The starting design is an 80-residue minibinder that lays two helices against a bacterial cell wall hydrolase SleB domain-containing protein.

Target sequence: MTLLEGLLWLTLNVYHEARSEPTVGQVAVALVTLNRANERHVPIKDIVKEPYQFSWTFQKNSYIPDDPKAFLQCMKSVYIALQTNDFTQGATHYHVDGITPYWASKYTYLNQFGSHKFYK

Starting binder: MSEEDKLEEKYEKFISEFMFYFFKALMKLMVKQFRRQSKKGSKKRKKKFKKLIKKYVEAYGKEQDLSKEEAKKLYKEILK

A model of the two together, with the target as the first chain:
Amino acid sequence: MTLLEGLLWLTLNVYHEARSEPTVGQVAVALVTLNRANERHVPIKDIVKEPYQFSWTFQKNSYIPDDPKAFLQCMKSVYIALQTNDFTQGATHYHVDGITPYWASKYTYLNQFGSHKFYK
Amino acid sequence: MSEEDKLEEKYEKFISEFMFYFFKALMKLMVKQFRRQSKKGSKKRKKKFKKLIKKYVEAYGKEQDLSKEEAKKLYKEILK
């Protein structure tokens, strides 16, 4: 898988997961995805597809996200993530504020960026 | 103008040029993947897809102040 294909999947994941978040939250989600890929030694595409977070976009609806402005913002956030030190401190998990998933007690809370709490 | 301001201007220009190539490359890859998955798709889906790509180019062109000719060239290049 090419680097460009990986960056496309990363941008699509940020769009699906965080398109309404502030830039710092979008960058943090991108960094988590990169941290997971690096930790597991797998392509970004495999991380994005594993939780089915992206599978609904391949149904018979539009393949391309239907909000170009939001996608462009996510693309900028991915570029920032590639140029930025990992300010998430190695985060590999996150969830929306206001819910507590079963795994949260298993991992170390690190910080909140936008509407998401980040863990490793 | 401070040295920091001059460096910031150069950095912003570099980012803008990089973002153009990054945007174009991502759009071309999306088009390639759409064509692979939609070889047997309806003409309606293909027309709707091209219309969406046009909206992407228009949104990008407005943000980057592209002329109509520049946006049209970019659209054709993406769908090439």

The binder's first helix covers a hydrophobic patch, with M19, F22, F23 and L26 spread over target L7, L8, F71, L72, M75 and Y79. On the second helix, Y56 hydrogen-bonds to the backbone of target P65, and E63 forms a salt bridge with target K76. All structures and effects on binding here are a prediction model's presumably sensible guesses, not measurements.

The first candidate, M27→W/M30→Y, is far less likely to bind than the start, by the model. Both methionines rest on target F71, and M30 also reaches target L8 and I64. Two bulky rings may not fit there, but the candidate has no reliable pose to show it.

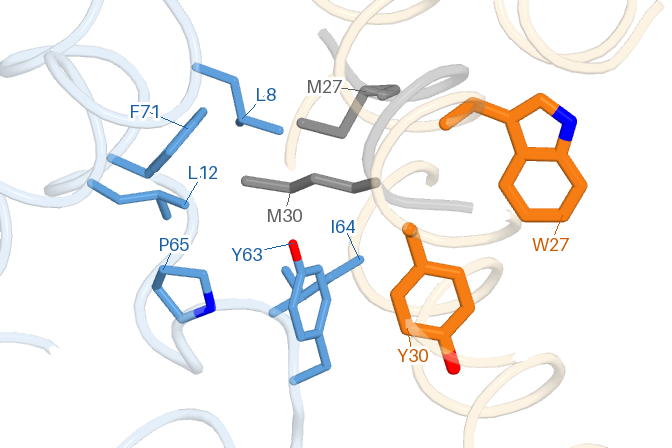
M27→W/M30→Y laid onto the earlier pose, with old side chains gray, new ones orange, and target residues including L8, I64 and F71 blue. Each close-up shows one of several predicted models, with close polar atoms joined by dashes; a bond that most other predictions lack is treated as absent in the text.

L29→Y/K55→P/E63→R also makes predicted binding much less likely. In the parent sequence, L29 touches target L4, E5 and L8, and E63 pairs with target K76. The new placement is uncertain; arginine could repel that lysine, and proline could disrupt the second helix.

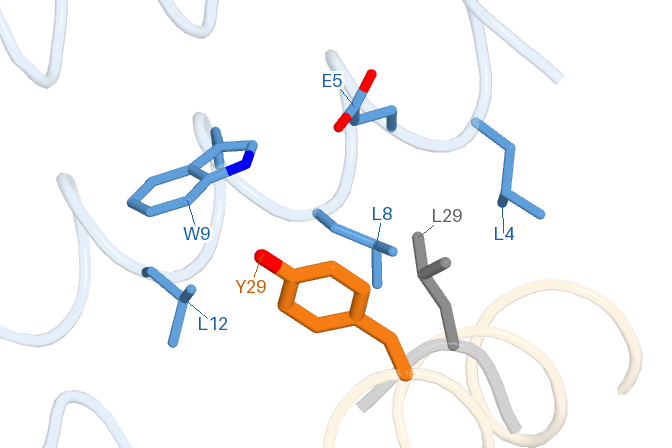
L29→Y beside target L4, E5 and L8.

With F34→I/L52→R, the modelled chance of binding falls sharply. F34 has no lasting partner, while L52 lies against target D66. Arginine might seem suited to that aspartate, yet no dependable complex emerges, and the cause stays open.

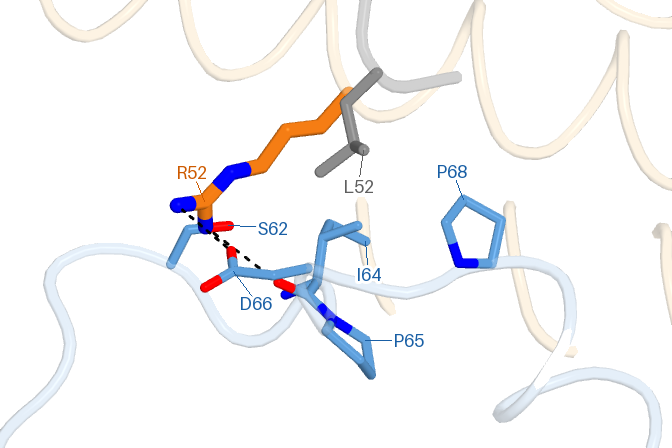
L52→R near target I64, P65 and D66.

The model finds Q33→S/R45→V/L52→Y far less likely to bind as well, and cannot place it reliably. Serine may be too short to keep Q33's hydrogen bond to target Y63, and tyrosine may crowd the target loop at D66. R45 has no steady contact to lose.

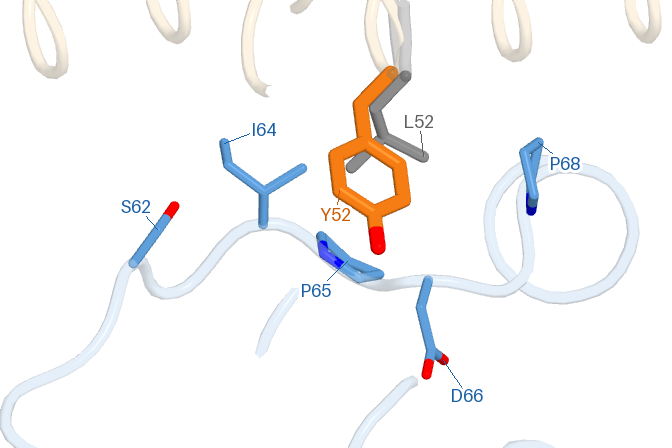
L52→Y alongside target I64, P65 and D66.

E4→G/L26→F/Q33→N is more likely to bind, by the model, and becomes the parent sequence. F26 meets the same target L8, F71 and M75 as leucine, perhaps filling the space better. N33 lets go of target Y63, and G4 newly grazes target T23 and V24. The pose shifts, bringing binder E3 and L7 onto target V24, so no single substitution can take the credit.

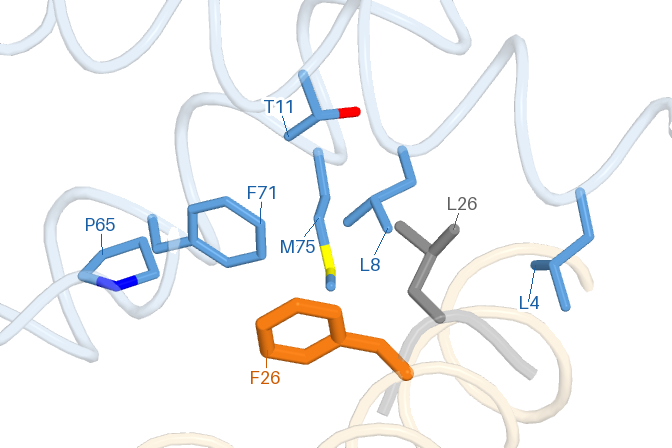
L26→F among target L8, F71 and M75.

Against this new parent, E8→K/A59→L lowers the predicted likelihood of binding. L59 leans on target P68 and K69, which alanine only brushes, but K8 forfeits E8's salt bridge to target K76. That loss, with binder E3 and L7 leaving target V24, plausibly outweighs the added packing.

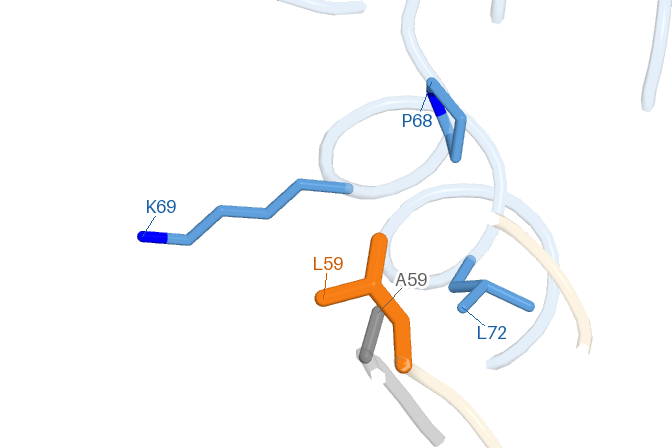
A59→L facing target P68, K69 and L72.

M19→E/L52→R comes out far less likely to bind in the model, with no trustworthy pose. M19 sits among target L72, M75 and K76, and L52 now rests on target I64. Both substitutions put charge at largely nonpolar contacts, which is probably costly despite the nearby lysine.

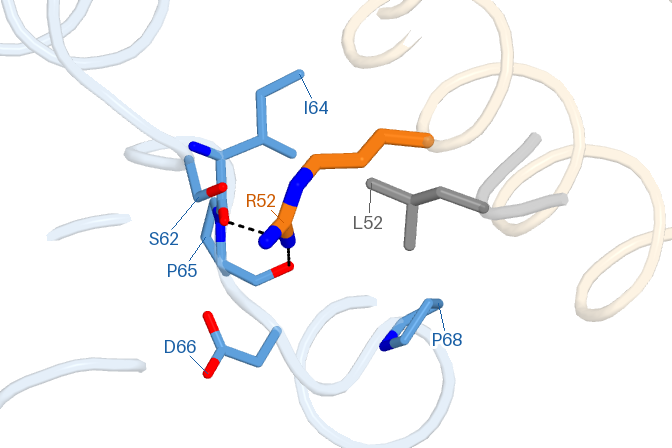
L52→R next to target I64, D66 and P68.

For I15→D/L52→Q, binding is computed to be less likely. Q52 trades packing on target I64 for a hydrogen bond to the backbone of target P65. I15 covers target K76, Y79 and I80, whereas aspartate merely skims the lysine, and binder E8 loses its salt bridge. Reduced hydrophobic cover is a reasonable suspect.

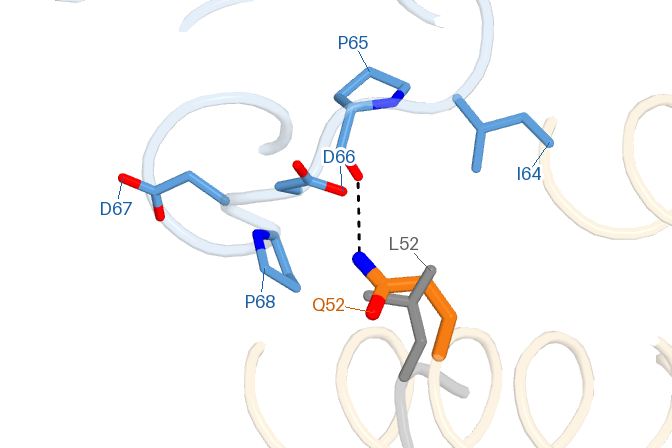
L52→Q by target I64, P65 and D66.

I15→L/F22→M raises the modelled chance of binding, and both substitutions carry forward. L15 stays on target Y79, and M22 keeps the ring's partners, target L4, L7, L8 and M75. Binder F18 gains target M75 and F26 gains target P65, though some contacts nearer the N-terminus lapse. Flexible methionine may let the helix settle differently.

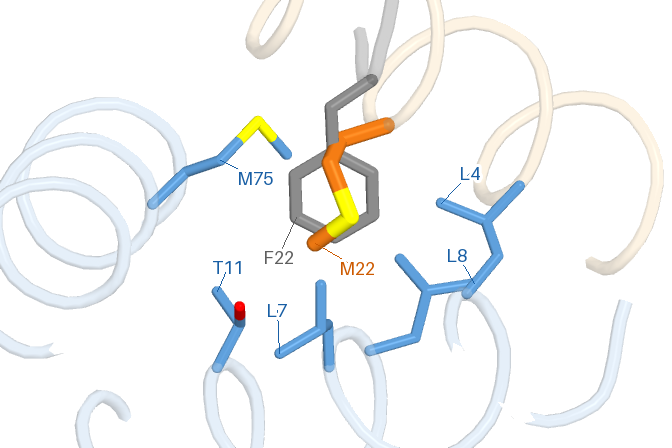
F22→M amid target L4, L7, L8 and M75.

The model rates M30→N/E63→D more likely to bind, making it the parent sequence. Both shorter side chains keep their roles, N30 against target I64 and D63 bridging to target K76. Binder K55 gains a hydrogen bond to the backbone of target D66, and Y56 reaches target I64, suggesting a closer fit along that loop.

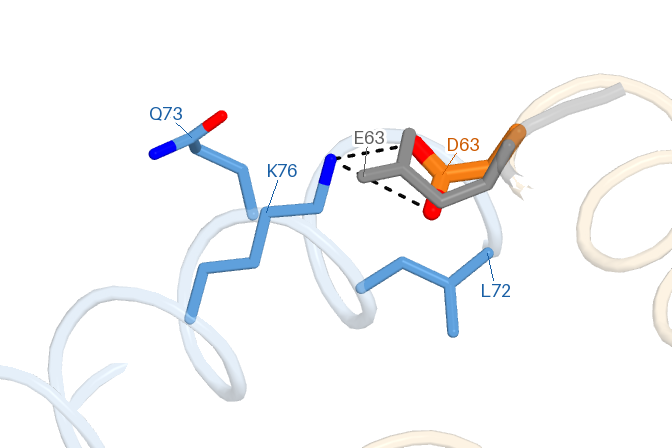
E63→D with target L72, Q73 and K76.

F49→R/Y56→F is predicted to be less likely to bind. Position 49 has no steady contact before or after. F56 retains target P65, P68 and F71 but loses target I64 and, lacking a hydroxyl, the backbone hydrogen bond; binder F26 also leaves target L12. These losses may matter, though the arginine could contribute indirectly.

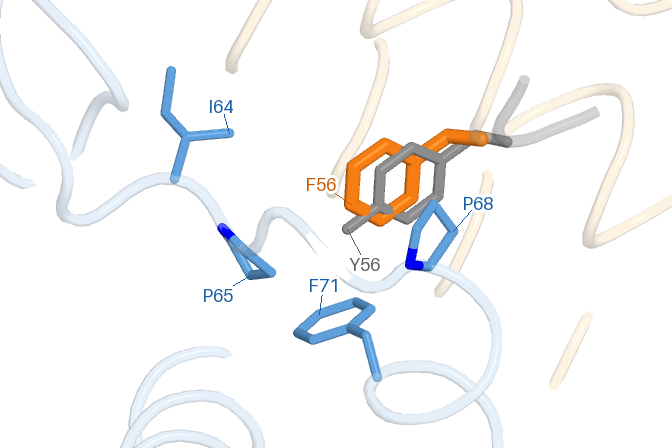
Y56→F against target I64, P65, P68 and F71.

Y11→F/F18→Y leaves the computed likelihood of binding about the same, so the parent stays. Either ring at position 11 lies on target Y79. Y18 adds a hydrogen bond to the backbone of target M75 but gives up target L82, possibly an even trade.

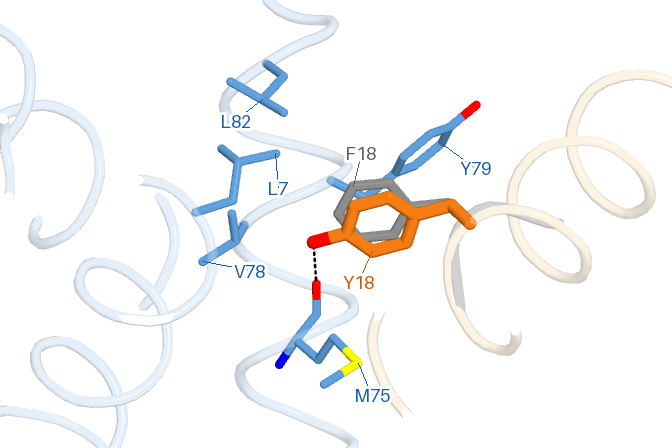
F18→Y beside target M75, Y79 and L82.

M22→Q/F26→L is much less likely to bind, according to the model. Q22 hydrogen-bonds to target T11 and the backbone of target L7, but loses target L4 and L8. The smaller L26 drops target L12 and I64. New polar bonds apparently fail to repay the packing lost at the two positions.

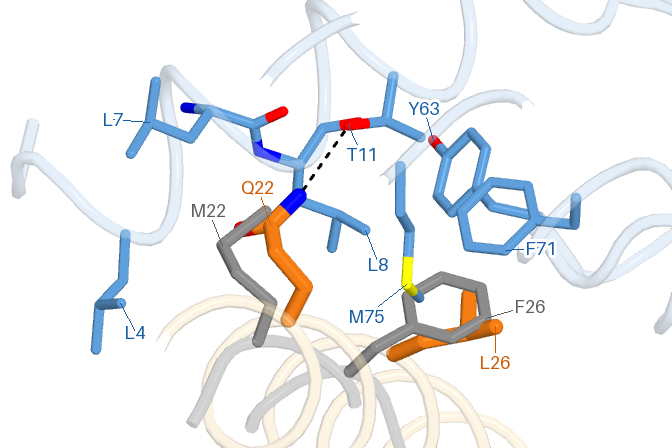
M22→Q/F26→L among target L7, L8, T11, F71 and M75.

The model sees little difference in the chance of binding with Y21→I/Y56→W, which is not kept. I21 still touches target L4. W56 preserves all of tyrosine's packing, including target I64, while the hydrogen bonds from binder positions 55 and 56 disappear. Set beside Y56→F, this suggests that the ring's reach may count for more than the hydrogen bond.

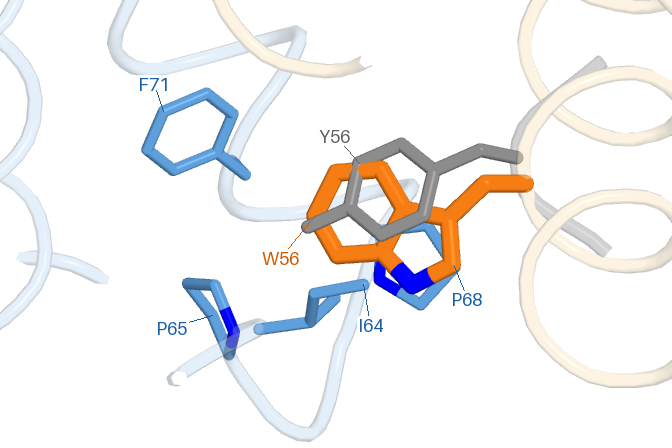
Y56→W near target I64, P65, P68 and F71.

L52→M/A59→V is about as likely to bind as the parent, by prediction, and is set aside. Methionine takes over leucine's contact with target I64. V59 presses on target P68 and K69 more than alanine does, but binder K55 loses its hydrogen bond, perhaps cancelling the gain.

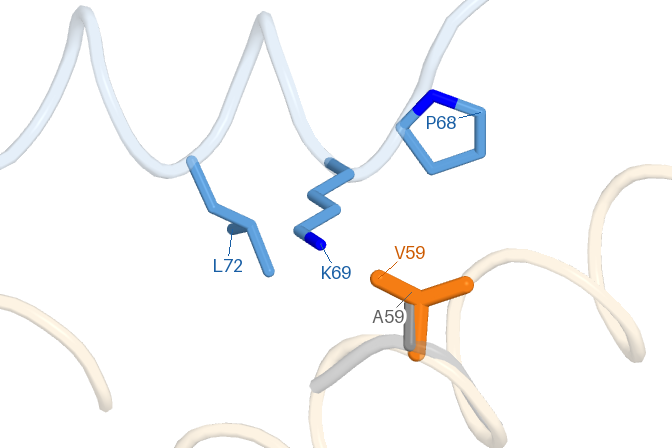
A59→V opposite target P68, K69 and L72.

After F14→R/L52→I, the modelled odds of binding are essentially unchanged, and the parent stands. Position 14 only grazes target Y79 either way, so it is probably exposed enough to carry a charge. Isoleucine maintains the contact with target I64.

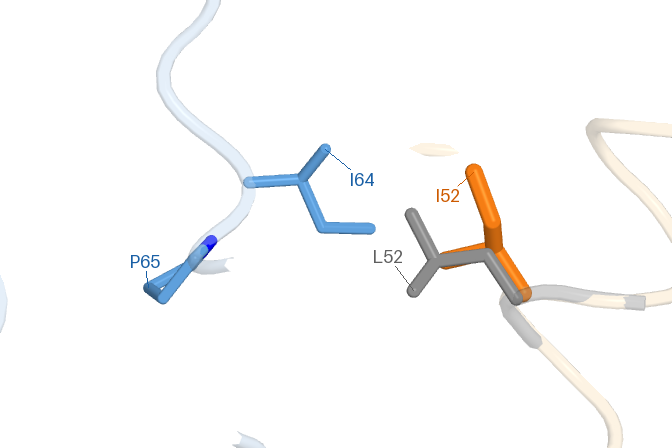
L52→I next to target I64 and P65.

M22→K/F49→Y makes binding far less likely in the model. Of methionine's partners, K22 keeps only target L7, while the previously unengaged position 49 just skims target S62. Binder F18 loses target M75, and F26 loses target L12 and P65. A charge inside the hydrophobic patch is the likeliest cause.

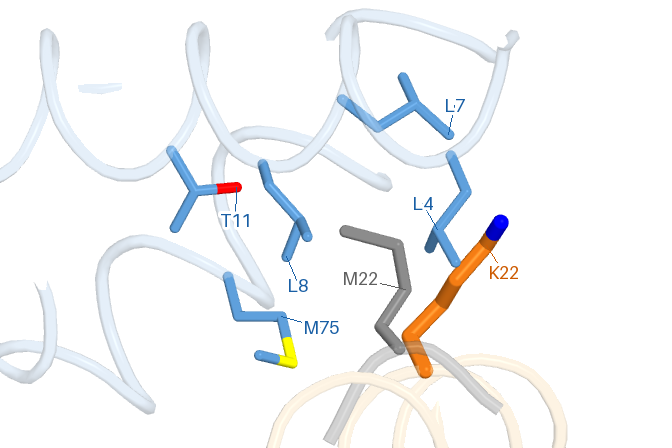
M22→K facing target L4, L7, L8 and M75.

The best design overall carries E4→G/I15→L/F22→M/L26→F/M30→N/Q33→N/E63→D. By the model, it is far more likely to bind than the start, and its interface is confidently predicted.

Final binder: MSEGDKLEEKYEKFLSEFMFYMFKAFMKLNVKNFRRQSKKGSKKRKKKFKKLIKKYVEAYGKDQDLSKEEAKKLYKEILK

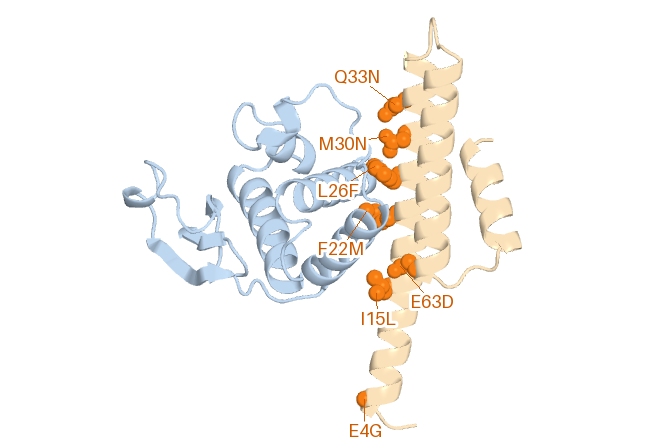
The final complex, with the target pale blue, the binder pale orange, and side chains that differ from the start as orange spheres.

The predictions favor a continuous hydrophobic face on the binder's first helix. At its centre are a flexible, nonpolar M22 on target L4, L7, L8 and M75, and an aromatic F26 spanning target L8, L12, I64, P65 and F71. Binder L15, F18 and M19 extend that cover across target L72, M75 and Y79, while a compact asparagine serves at position 30.

On the second helix, they favor leucine, isoleucine or methionine at 52 against target I64, tyrosine or tryptophan at 56 along the same loop, and an acidic residue at 63 for target K76. Peripheral binder positions 11, 14 and 21 appear tolerant.

Since the substitutions come in groups, the cautions are inferences: avoid charge at binder positions 15, 19, 22 and 52, bulky rings at 27 and 30 together, proline within the second helix, and hydrogen bonds gained at the expense of central hydrophobic packing.